# Side-chain swaps in a minibinder for ADP-ribose pyrophosphatase

Target, ADP-ribose pyrophosphatase from Arboricoccus pini: MVVSDKPLRPSRFEIIARQRAYQGFFALDVVDLRHEQFDGSWSQPIRRELFCISNAVGILPYDSRRNRVVLIEQFRTGPLGAVRDATTAQPWMIETPAGLIETGEDPEMAGRRELVEECGLTADRMELIHQFYPSPGASAERVNLFVAEVDLPVIGQSVHGLASEHEDILNHVLELEEALSWLDDGRIQGVTAVMALLWMKSSSAALQERWRAGRD

Starting binder, 93 residues: GKYPFDEEDEELYEELVEFFKEILKERLEKFKKKLERYKERAGGKNEEKTRKLLEMLLESYKIKLERRLEKFKAVLEFNGPRGVDPKSLANQM

Predicted starting complex, target first:
């Protein structure tokens, strides 16, 4: 029997140096590092740029009795990066409510806080859908995505957000099926909303049953 | 890269920090008003559970504001306090 010479998986790395290159609301670090490779050797020293974003929460508010969700719409700078002429950008993004998780803050409580701030809603139950890195090649951001039990008696749009924090946020309260049609026709491109709505396609029936049973 | 501070920089830094602290107090009071409106809409149902939730939400928001103050300071410490438009920096935070 031939025994494999490959390590089962690489596990070790070394931070040689890490330097803050820019400090604003977010930060950029330049990192010199080396790591184990899949053939068992160490890499040469390599330089990477690390965008230092706090971890984040995303929250899909869902009324399981009425089968309604909330999505938000706001101006984002990310889409501006893809265009050479800013006038052709489509920067008003449809997303779940979302925000940064602060150091020392519980992720679920950050989600409940963001729901109040962005939607004026308080949730009963919250369930974690998934945790993921949206862009692990250069960004430290890790997203905690929840679904939150809320009461949504009225379909429609309303404006929210704190003007003192320069927030201008449109809330869309809509039927789940309409939100899914927005996903299918490509108008939803924010990753938290994409992930949450894909999850709802496969999971909403089970979720409705769990939340109905828990009420009894 | 921290910016080396002289005595005038230290005085300006403290003035800018105090300016931002006053803005954060205003944000806290606005958030408290949002919580009171929620309490009124809840109509007094399950008052103990509602009170506990509101206390936790308020604490969560205070943590957010403390971290915003830390970011404001970090920008000043990295770039230096001179020439900073305090309203512009506060608006970024």
């Amino acid at each position: 029997m031939v025994v494999s010479d490959k390590p089962l998986r690489p596990s070790r790395f070394e931070i040689i140096a890490r330097q803050r290159a820019y400090q604003g609301f977010f930060a950029l670090d330049v990192v010199d590092l080396r790591h184990e490779q899949f053939d068992g050797s160490w890499s040469q020293p390599i330089r990477r740029e690390l965008f230092c974003i706090s971890n984040a929460v995303g929250i899909l508010p869902y009324d399981s009795r009425r089968n309604r969700v909330v999505l938000i719409e706001q101006f984002r700078t990310g889409p501006l990066g893809a265009v050479r002429d800013a006038t052709t950008a489509q920067p008003w993004m449809i997303e779940t409510p979302a925000g940064l998780i602060e150091t020392g803050e519980d992720p679920e409580m950050a989600g409940r806080r963001e729901l109040v701030e962005e939607c004026g809603l308080t949730a009963d139950r919250m369930e974690l859908i998934h945790q993921f890195y949206p862009s692990p090649g250069a960004s430290a951001e890790r997203v905690n995505l929840f679904v939150a039990e809320v009461d949504l008696p009225v379909i429609g749009q309303s404006v929210h957000g704190l003007a003192s924090e320069h927030e201008d946020i449109l809330n869309h309260v809509l039927e789940l099926e309409e939100a899914l049609s927005w996903l299918d026709d490509g108008r939803i491109q924010g990753v938290t909303a994409v992930m949450a709505l894909l999850w709802m396609k496969s999971s909403s029936a089970a979720l409705q049953e769990r939340w109905r049973a828990g009420r009894d | 890269g921290k910016y080396p501070f002289d005595e005038e920089d230290e005085e300006l830094y403290e003035e800018l920090v105090e300016f931002f602290k006053e803005i954060l107090k205003e944000r806290l009071e606005k958030f408290k008003k949002k919580l009171e409106r929620y309490k009124e809409r809840a109509g007094g149902k399950n008052e103990e559970k509602t009170r506990k939730l509101l206390e936790m939400l308020l604490e969560s928001y205070k943590i957010k504001l403390e971290r915003r103050l830390e970011k404001f300071k970090a920008v000043l410490e990295f770039n230096g306090p001179r020439g900073v438009d305090p309203k512009s920096l506060a608006n970024q935070m």

The target site includes a helical face (Met109, Arg112, Arg113, Val116, Glu117), a strand and loop (Arg20 to Phe25), and loops around Glu102, Gly120 and Glu165. The binder meets it mainly with helix 2, supported by helices 1 and 3.

All structures and binding changes here are computed, not measured. Each candidate carries swaps in the binder and is compared with the baseline, the best design so far.

## 1. A74S

Would A74S hurt the binder's grip on the target?

Prediction: No, binding should hold steady. Serine rests against the target's Gln23 as alanine does in helix 2, and its hydroxyl finds no hydrogen bond across the interface. The baseline keeps Ala74.

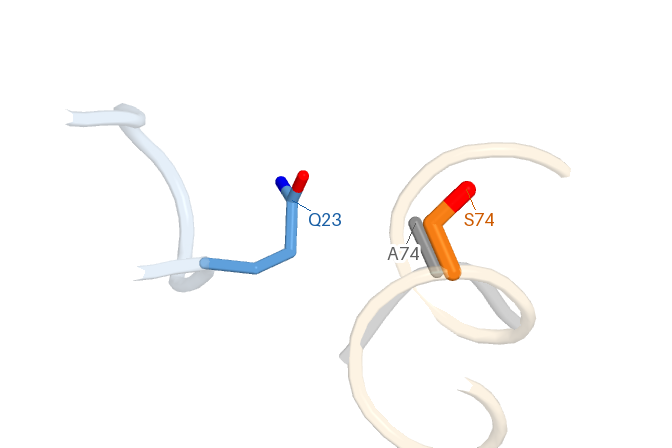
A74S beside the target's Gln23, with the old side chain gray, the new one orange and target residues blue. Each close-up shows one of several predicted models, with close polar atoms joined by dashes; only those that persist from model to model count as bonds in the text.

## 2. R67N

Does R67N do anything to binding?

Prediction: Yes, it strengthens it. Asparagine loses arginine's packing against the target's Thr103 but still touches Glu102 and hydrogen-bonds to the Thr103 backbone. A short, neutral side chain may supply that bond with less flexibility to give up. R67N joins the baseline.

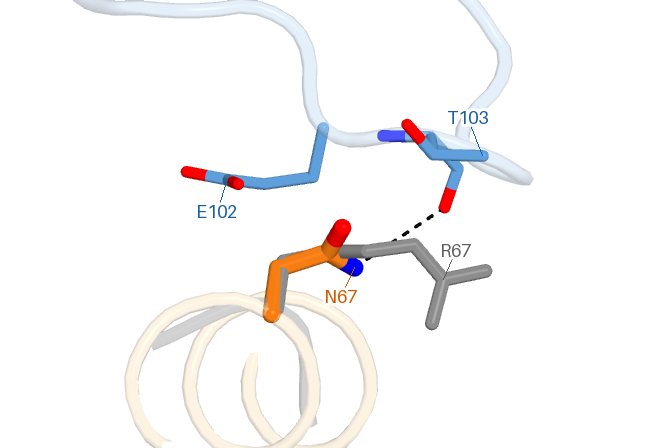
R67N with the target's Glu102 and Thr103.

## 3. N79Y

Is N79Y an improvement over the baseline?

Prediction: No, it is on par. At the end of helix 2, tyrosine trades a hydrogen bond to the target's Gln23 backbone for packing against that residue, perhaps an even exchange. Asn79 stays.

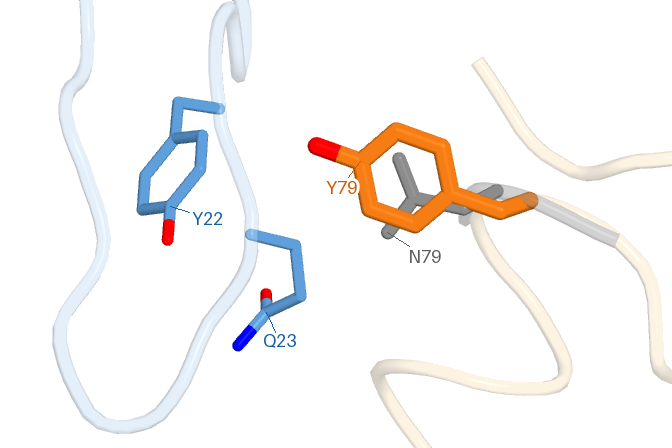
N79Y with the target's Tyr22 and Gln23.

## 4. K64E and F78L

If K64E and F78L are made together, does binding suffer?

Prediction: Yes, severely. In the baseline, Lys64 forms salt bridges with the target's Glu117 and Glu165, while Phe78 lies along its Arg20 to Gln23. The candidate cannot be placed reliably, so its contacts are unknown. Repulsion between glutamates is plausible, but either swap could contribute. Neither is kept.

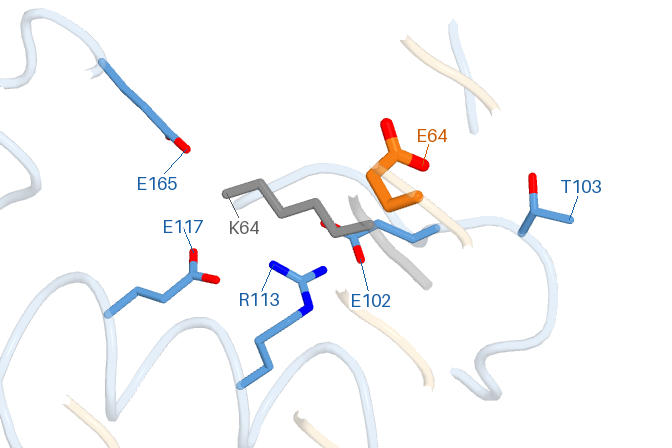
K64E with the target's Glu102, Arg113, Glu117 and Glu165.

## 5. G1Y and K64N

Does binding survive G1Y and K64N intact?

Prediction: No, it weakens. Position 1 only grazes the target's Arg20 with either residue. Asn64 still touches the target's Glu102 and Arg113 but cannot form lysine's salt bridges. That loss is the likelier cause, though the swaps are not separated. Both are dropped.

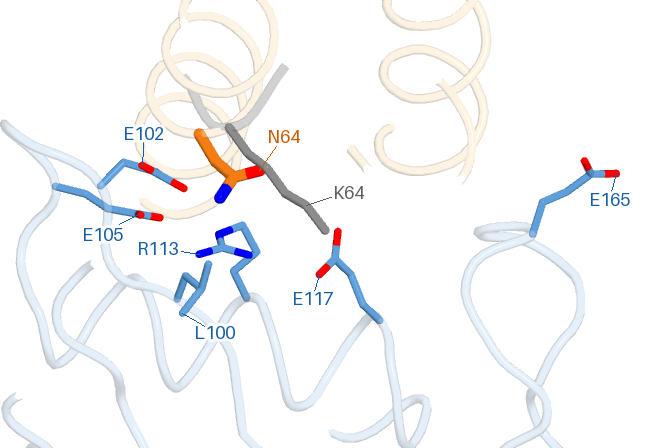
K64N with the target's Glu102, Arg113, Glu117 and Glu165.

## 6. L53H and K64F

Would L53H with K64F loosen the binder's hold?

Prediction: Yes, greatly. Early in helix 2, histidine touches the target's Arg112, whereas leucine touches Thr122. Phe64 retains packing but forfeits the salt bridges, putting a nonpolar ring among charged groups. That looks unfavorable, though His53 may share the blame. The baseline stands.

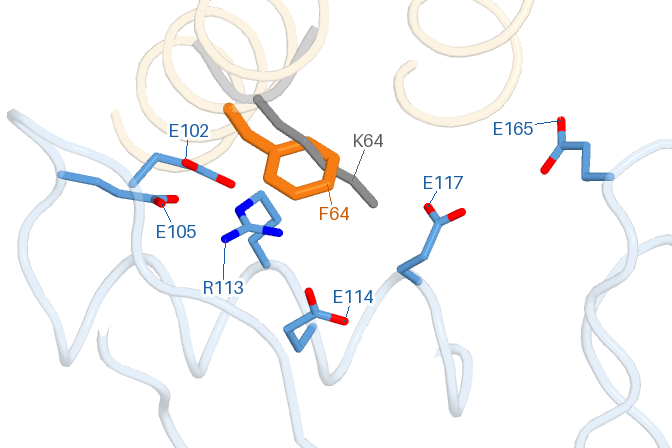
K64F with the target's Glu102, Arg113, Glu117 and Glu165.

## 7. R27H and I63Q

Do R27H and I63Q affect binding at all?

Prediction: Yes, they weaken it. In helix 1, Arg27 touches the target's Ser164 and Glu165 and hydrogen-bonds to the Ser164 backbone; the shorter histidine makes no lasting contact. Position 63 only brushes the target either way. The binder's Tyr61 also loses its bond to Glu165, so a looser hold on that loop may be responsible. Neither swap is kept.

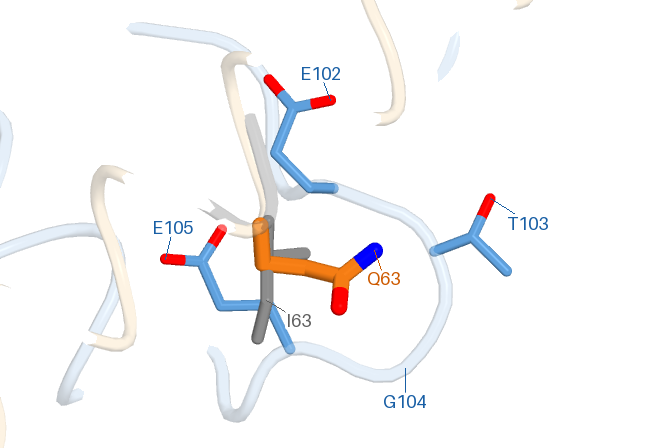
I63Q beside the target's loop from Glu102 to Glu105.

## 8. Y61L

Does Y61L improve on the baseline?

Prediction: No, it is a step backward. From the middle of helix 2, tyrosine packs against the target's Arg113, Glu117 and Leu162 and hydrogen-bonds to Glu165. Leucine keeps only Arg113, and the binder's Lys64 loses its salt bridge to Glu165. The ring's reach and hydroxyl both appear useful, and Tyr61 stays.

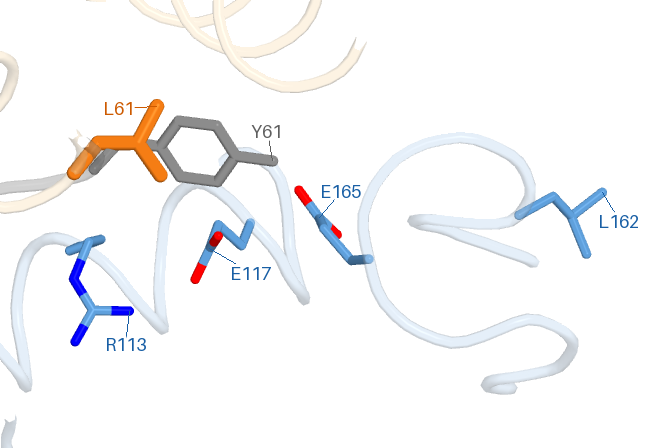
Y61L with the target's Arg113, Glu117, Leu162 and Glu165.

## 9. L57I and N79H

If L57I and N79H are combined, does binding suffer?

Prediction: No, it improves. Isoleucine covers the same target residues as leucine: Met109, Arg112, Arg113 and Val116. His79 preserves the hydrogen bond to the target's Gln23 backbone and adds packing against Tyr22. Elsewhere, the binder's Tyr38 gains packing and a backbone hydrogen bond at the target's Gly120. Neither swap can be credited alone, and both enter the baseline.

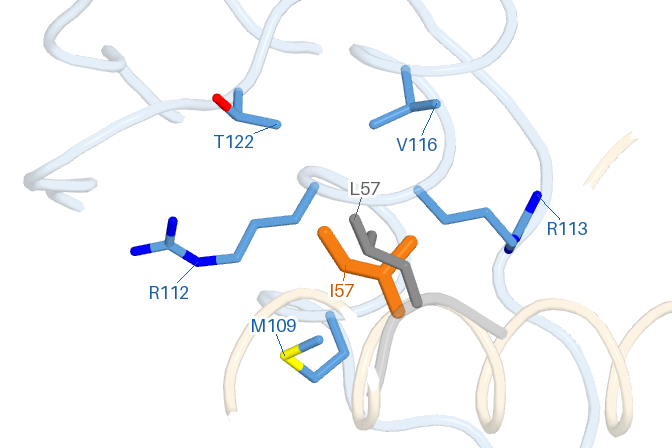
L57I with the target's Met109, Arg112, Arg113 and Val116.

## 10. M56L

Does binding come through M56L intact?

Prediction: Yes, it is about the same. Both side chains rest on the target's Met109, suggesting that either hydrophobic shape serves at this spot on helix 2. Met56 remains.

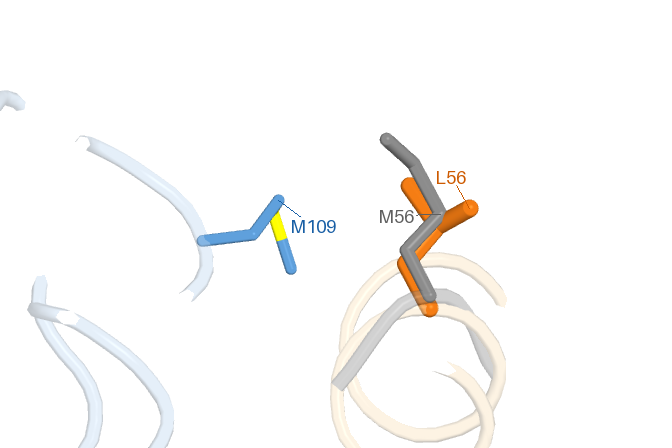
M56L against the target's Met109.

## 11. F78D

Would F78D hurt the binder's grip?

Prediction: Yes, it would weaken binding. Phenylalanine spans the target's Arg20, Ala21, Tyr22 and Gln23, while aspartate touches only Gln23. The binder's neighboring His79 also loses the target's Tyr22. A small, charged group seems a poor cover for this strand, and Phe78 stays.

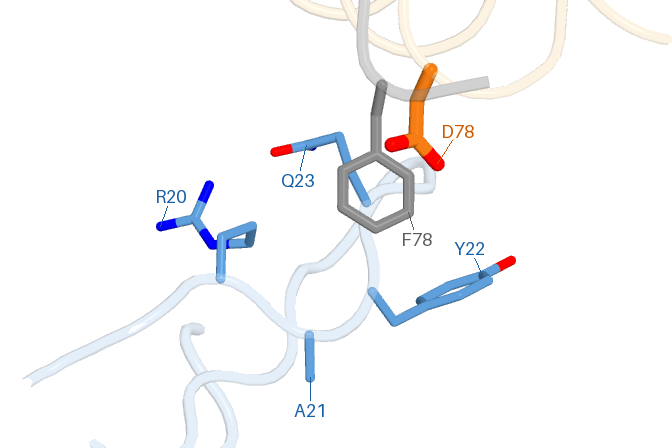
F78D along the target's Arg20 to Gln23.

## 12. K30E

Does K30E do anything to binding?

Prediction: Not really, it is neutral. From helix 1, lysine hardly reaches the target's Ser164. Glutamate packs against the target's Leu162 and Ala163 and hydrogen-bonds to Ala163 and Ser164. The contacts do not explain the lack of gain, although the binder's Tyr38 does lose its bond to the target's Gly120. Lys30 is retained.

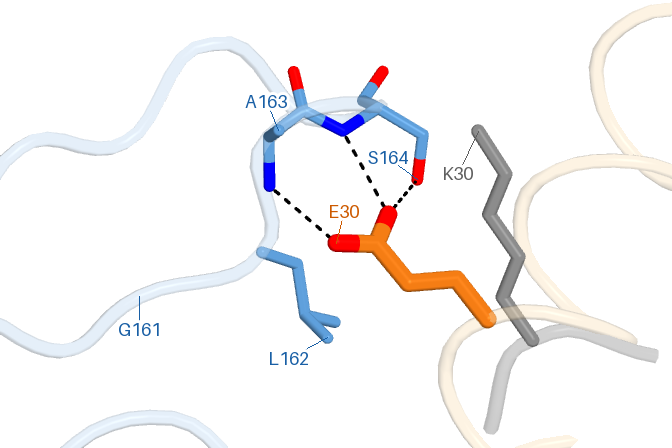
K30E with the target's Leu162, Ala163 and Ser164.

## 13. F78Q

Is F78Q an improvement over the baseline?

Prediction: No, it is a setback. Glutamine touches the target's Tyr22 and Gln23 and adds a hydrogen bond to the Gln23 backbone, but gives up Arg20 and Ala21. Together with F78D, this suggests that broad coverage by the ring matters more than a polar bond. Phe78 remains.

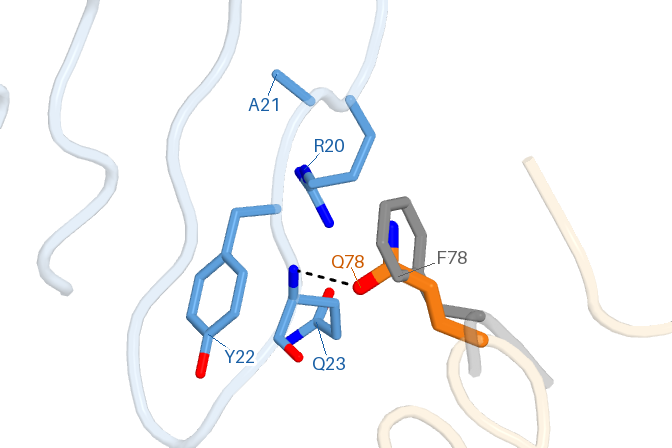
F78Q along the target's Arg20 to Gln23.

## 14. N67D

If N67D is made, does binding suffer?

Prediction: Yes, it weakens. Aspartate is close to asparagine in shape, but it brings a negative charge beside the target's Glu102 and loses the hydrogen bond to the Thr103 backbone. Repulsion and the missing donor probably both count. Asn67 stays.

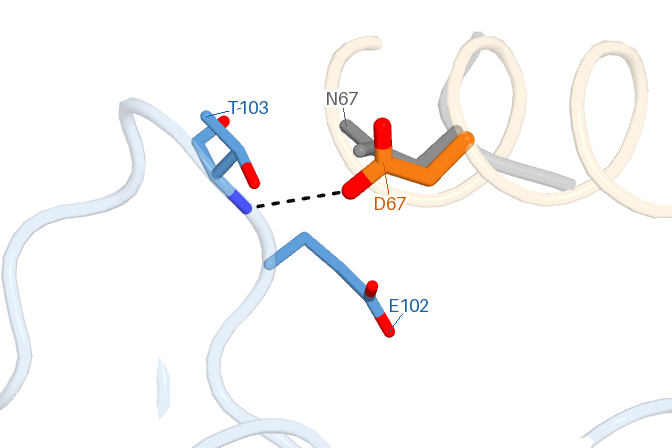
N67D with the target's Glu102 and Thr103.

## 15. Y38I

Does binding survive Y38I intact?

Prediction: Yes, and it improves. In helix 1, isoleucine keeps tyrosine's packing against the target's Val116 and Gly120 while losing the hydrogen bond to the Gly120 backbone. A compact hydrophobic side chain may fit better, but the contacts alone do not explain the gain. Y38I joins the baseline.

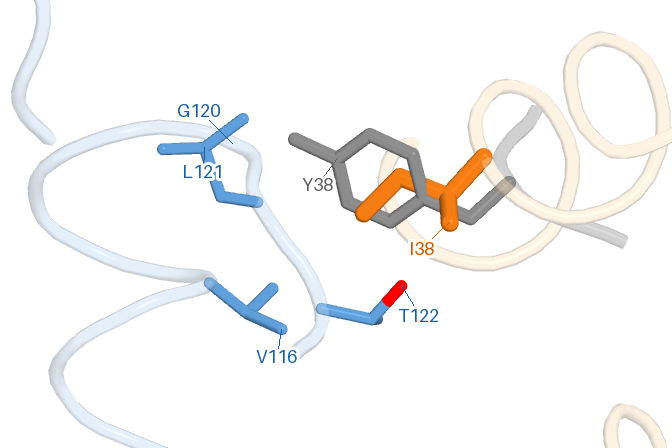
Y38I with the target's Val116 and Gly120.

## 16. L53I

Would L53I loosen the binder's hold?

Prediction: No, binding should hold steady. Isoleucine keeps leucine's contact with the target's Arg112 and adds Met109, with no clear benefit. The baseline keeps Leu53.

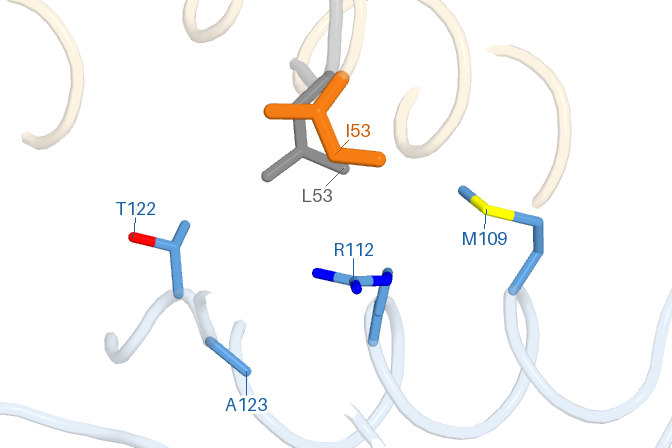
L53I with the target's Met109 and Arg112.

## 17. K64G and F78L

Do K64G and F78L change binding at all?

Prediction: Yes, they weaken it sharply. Glycine loses lysine's salt bridge to the target's Glu117 and nearly all its packing, and may also destabilize helix 2. Leucine reaches only Gln23 of the target strand that phenylalanine covers. Their separate costs are unknown, and both are dropped.

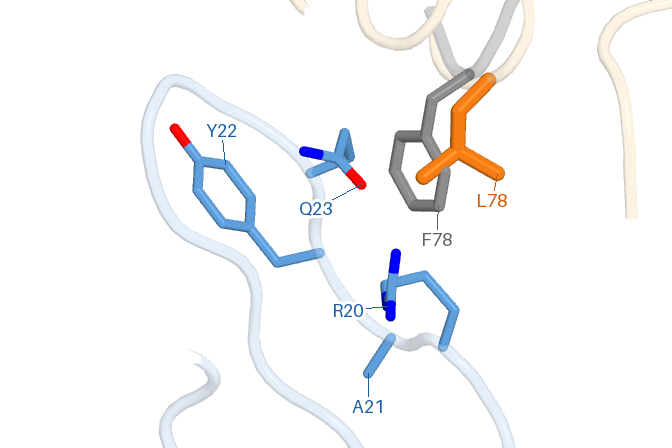
F78L along the target's Arg20 to Gln23.

## What this target wants from a binder

The best design carries Y38I, L57I, R67N and N79H. Its predicted binding is far better than the starting binder's, and its interface is modelled with confidence.

Final sequence: GKYPFDEEDEELYEELVEFFKEILKERLEKFKKKLERIKERAGGKNEEKTRKLLEMILESYKIKLENRLEKFKAVLEFHGPRGVDPKSLANQM

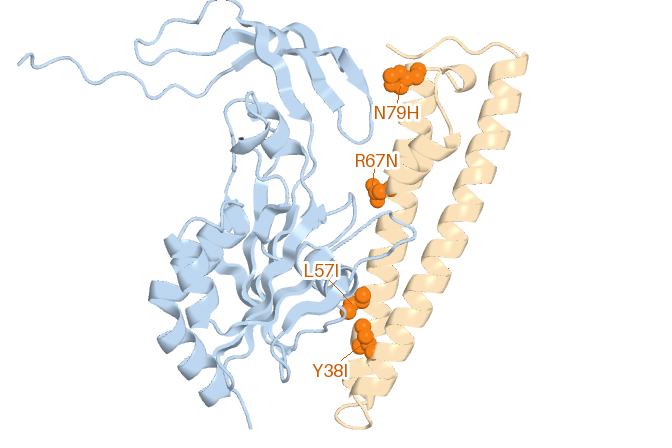
The final complex, with the target pale blue, the binder pale orange and the changed side chains as orange spheres.

The predictions favor an interface carried by helix 2. Tyr61 supplies a ring against the target's Arg113 and Glu117 and a hydroxyl for Glu165. Lys64 offers positive charge to the target's Glu117; every candidate replacing it fares worse, though each has a second swap. Position 67 suits a short, neutral hydrogen-bond donor for the target's Thr103 backbone, and position 78 a broad aromatic ring along its Arg20 to Gln23.

Around this core, the models favor isoleucine at 38 against the target's Val116 and Gly120. They also favor, as a pair, Ile57 on the target's helix and His79 beside its Tyr22 and Gln23. Positions 30, 53, 56 and 74 tolerate the single swaps tried.

The predictions argue against negative charge near the target's Glu102, against leucine at 61 and smaller polar residues at 78, and, less directly, against removing Lys64 or Arg27. Extra contacts alone do not guarantee better predicted binding.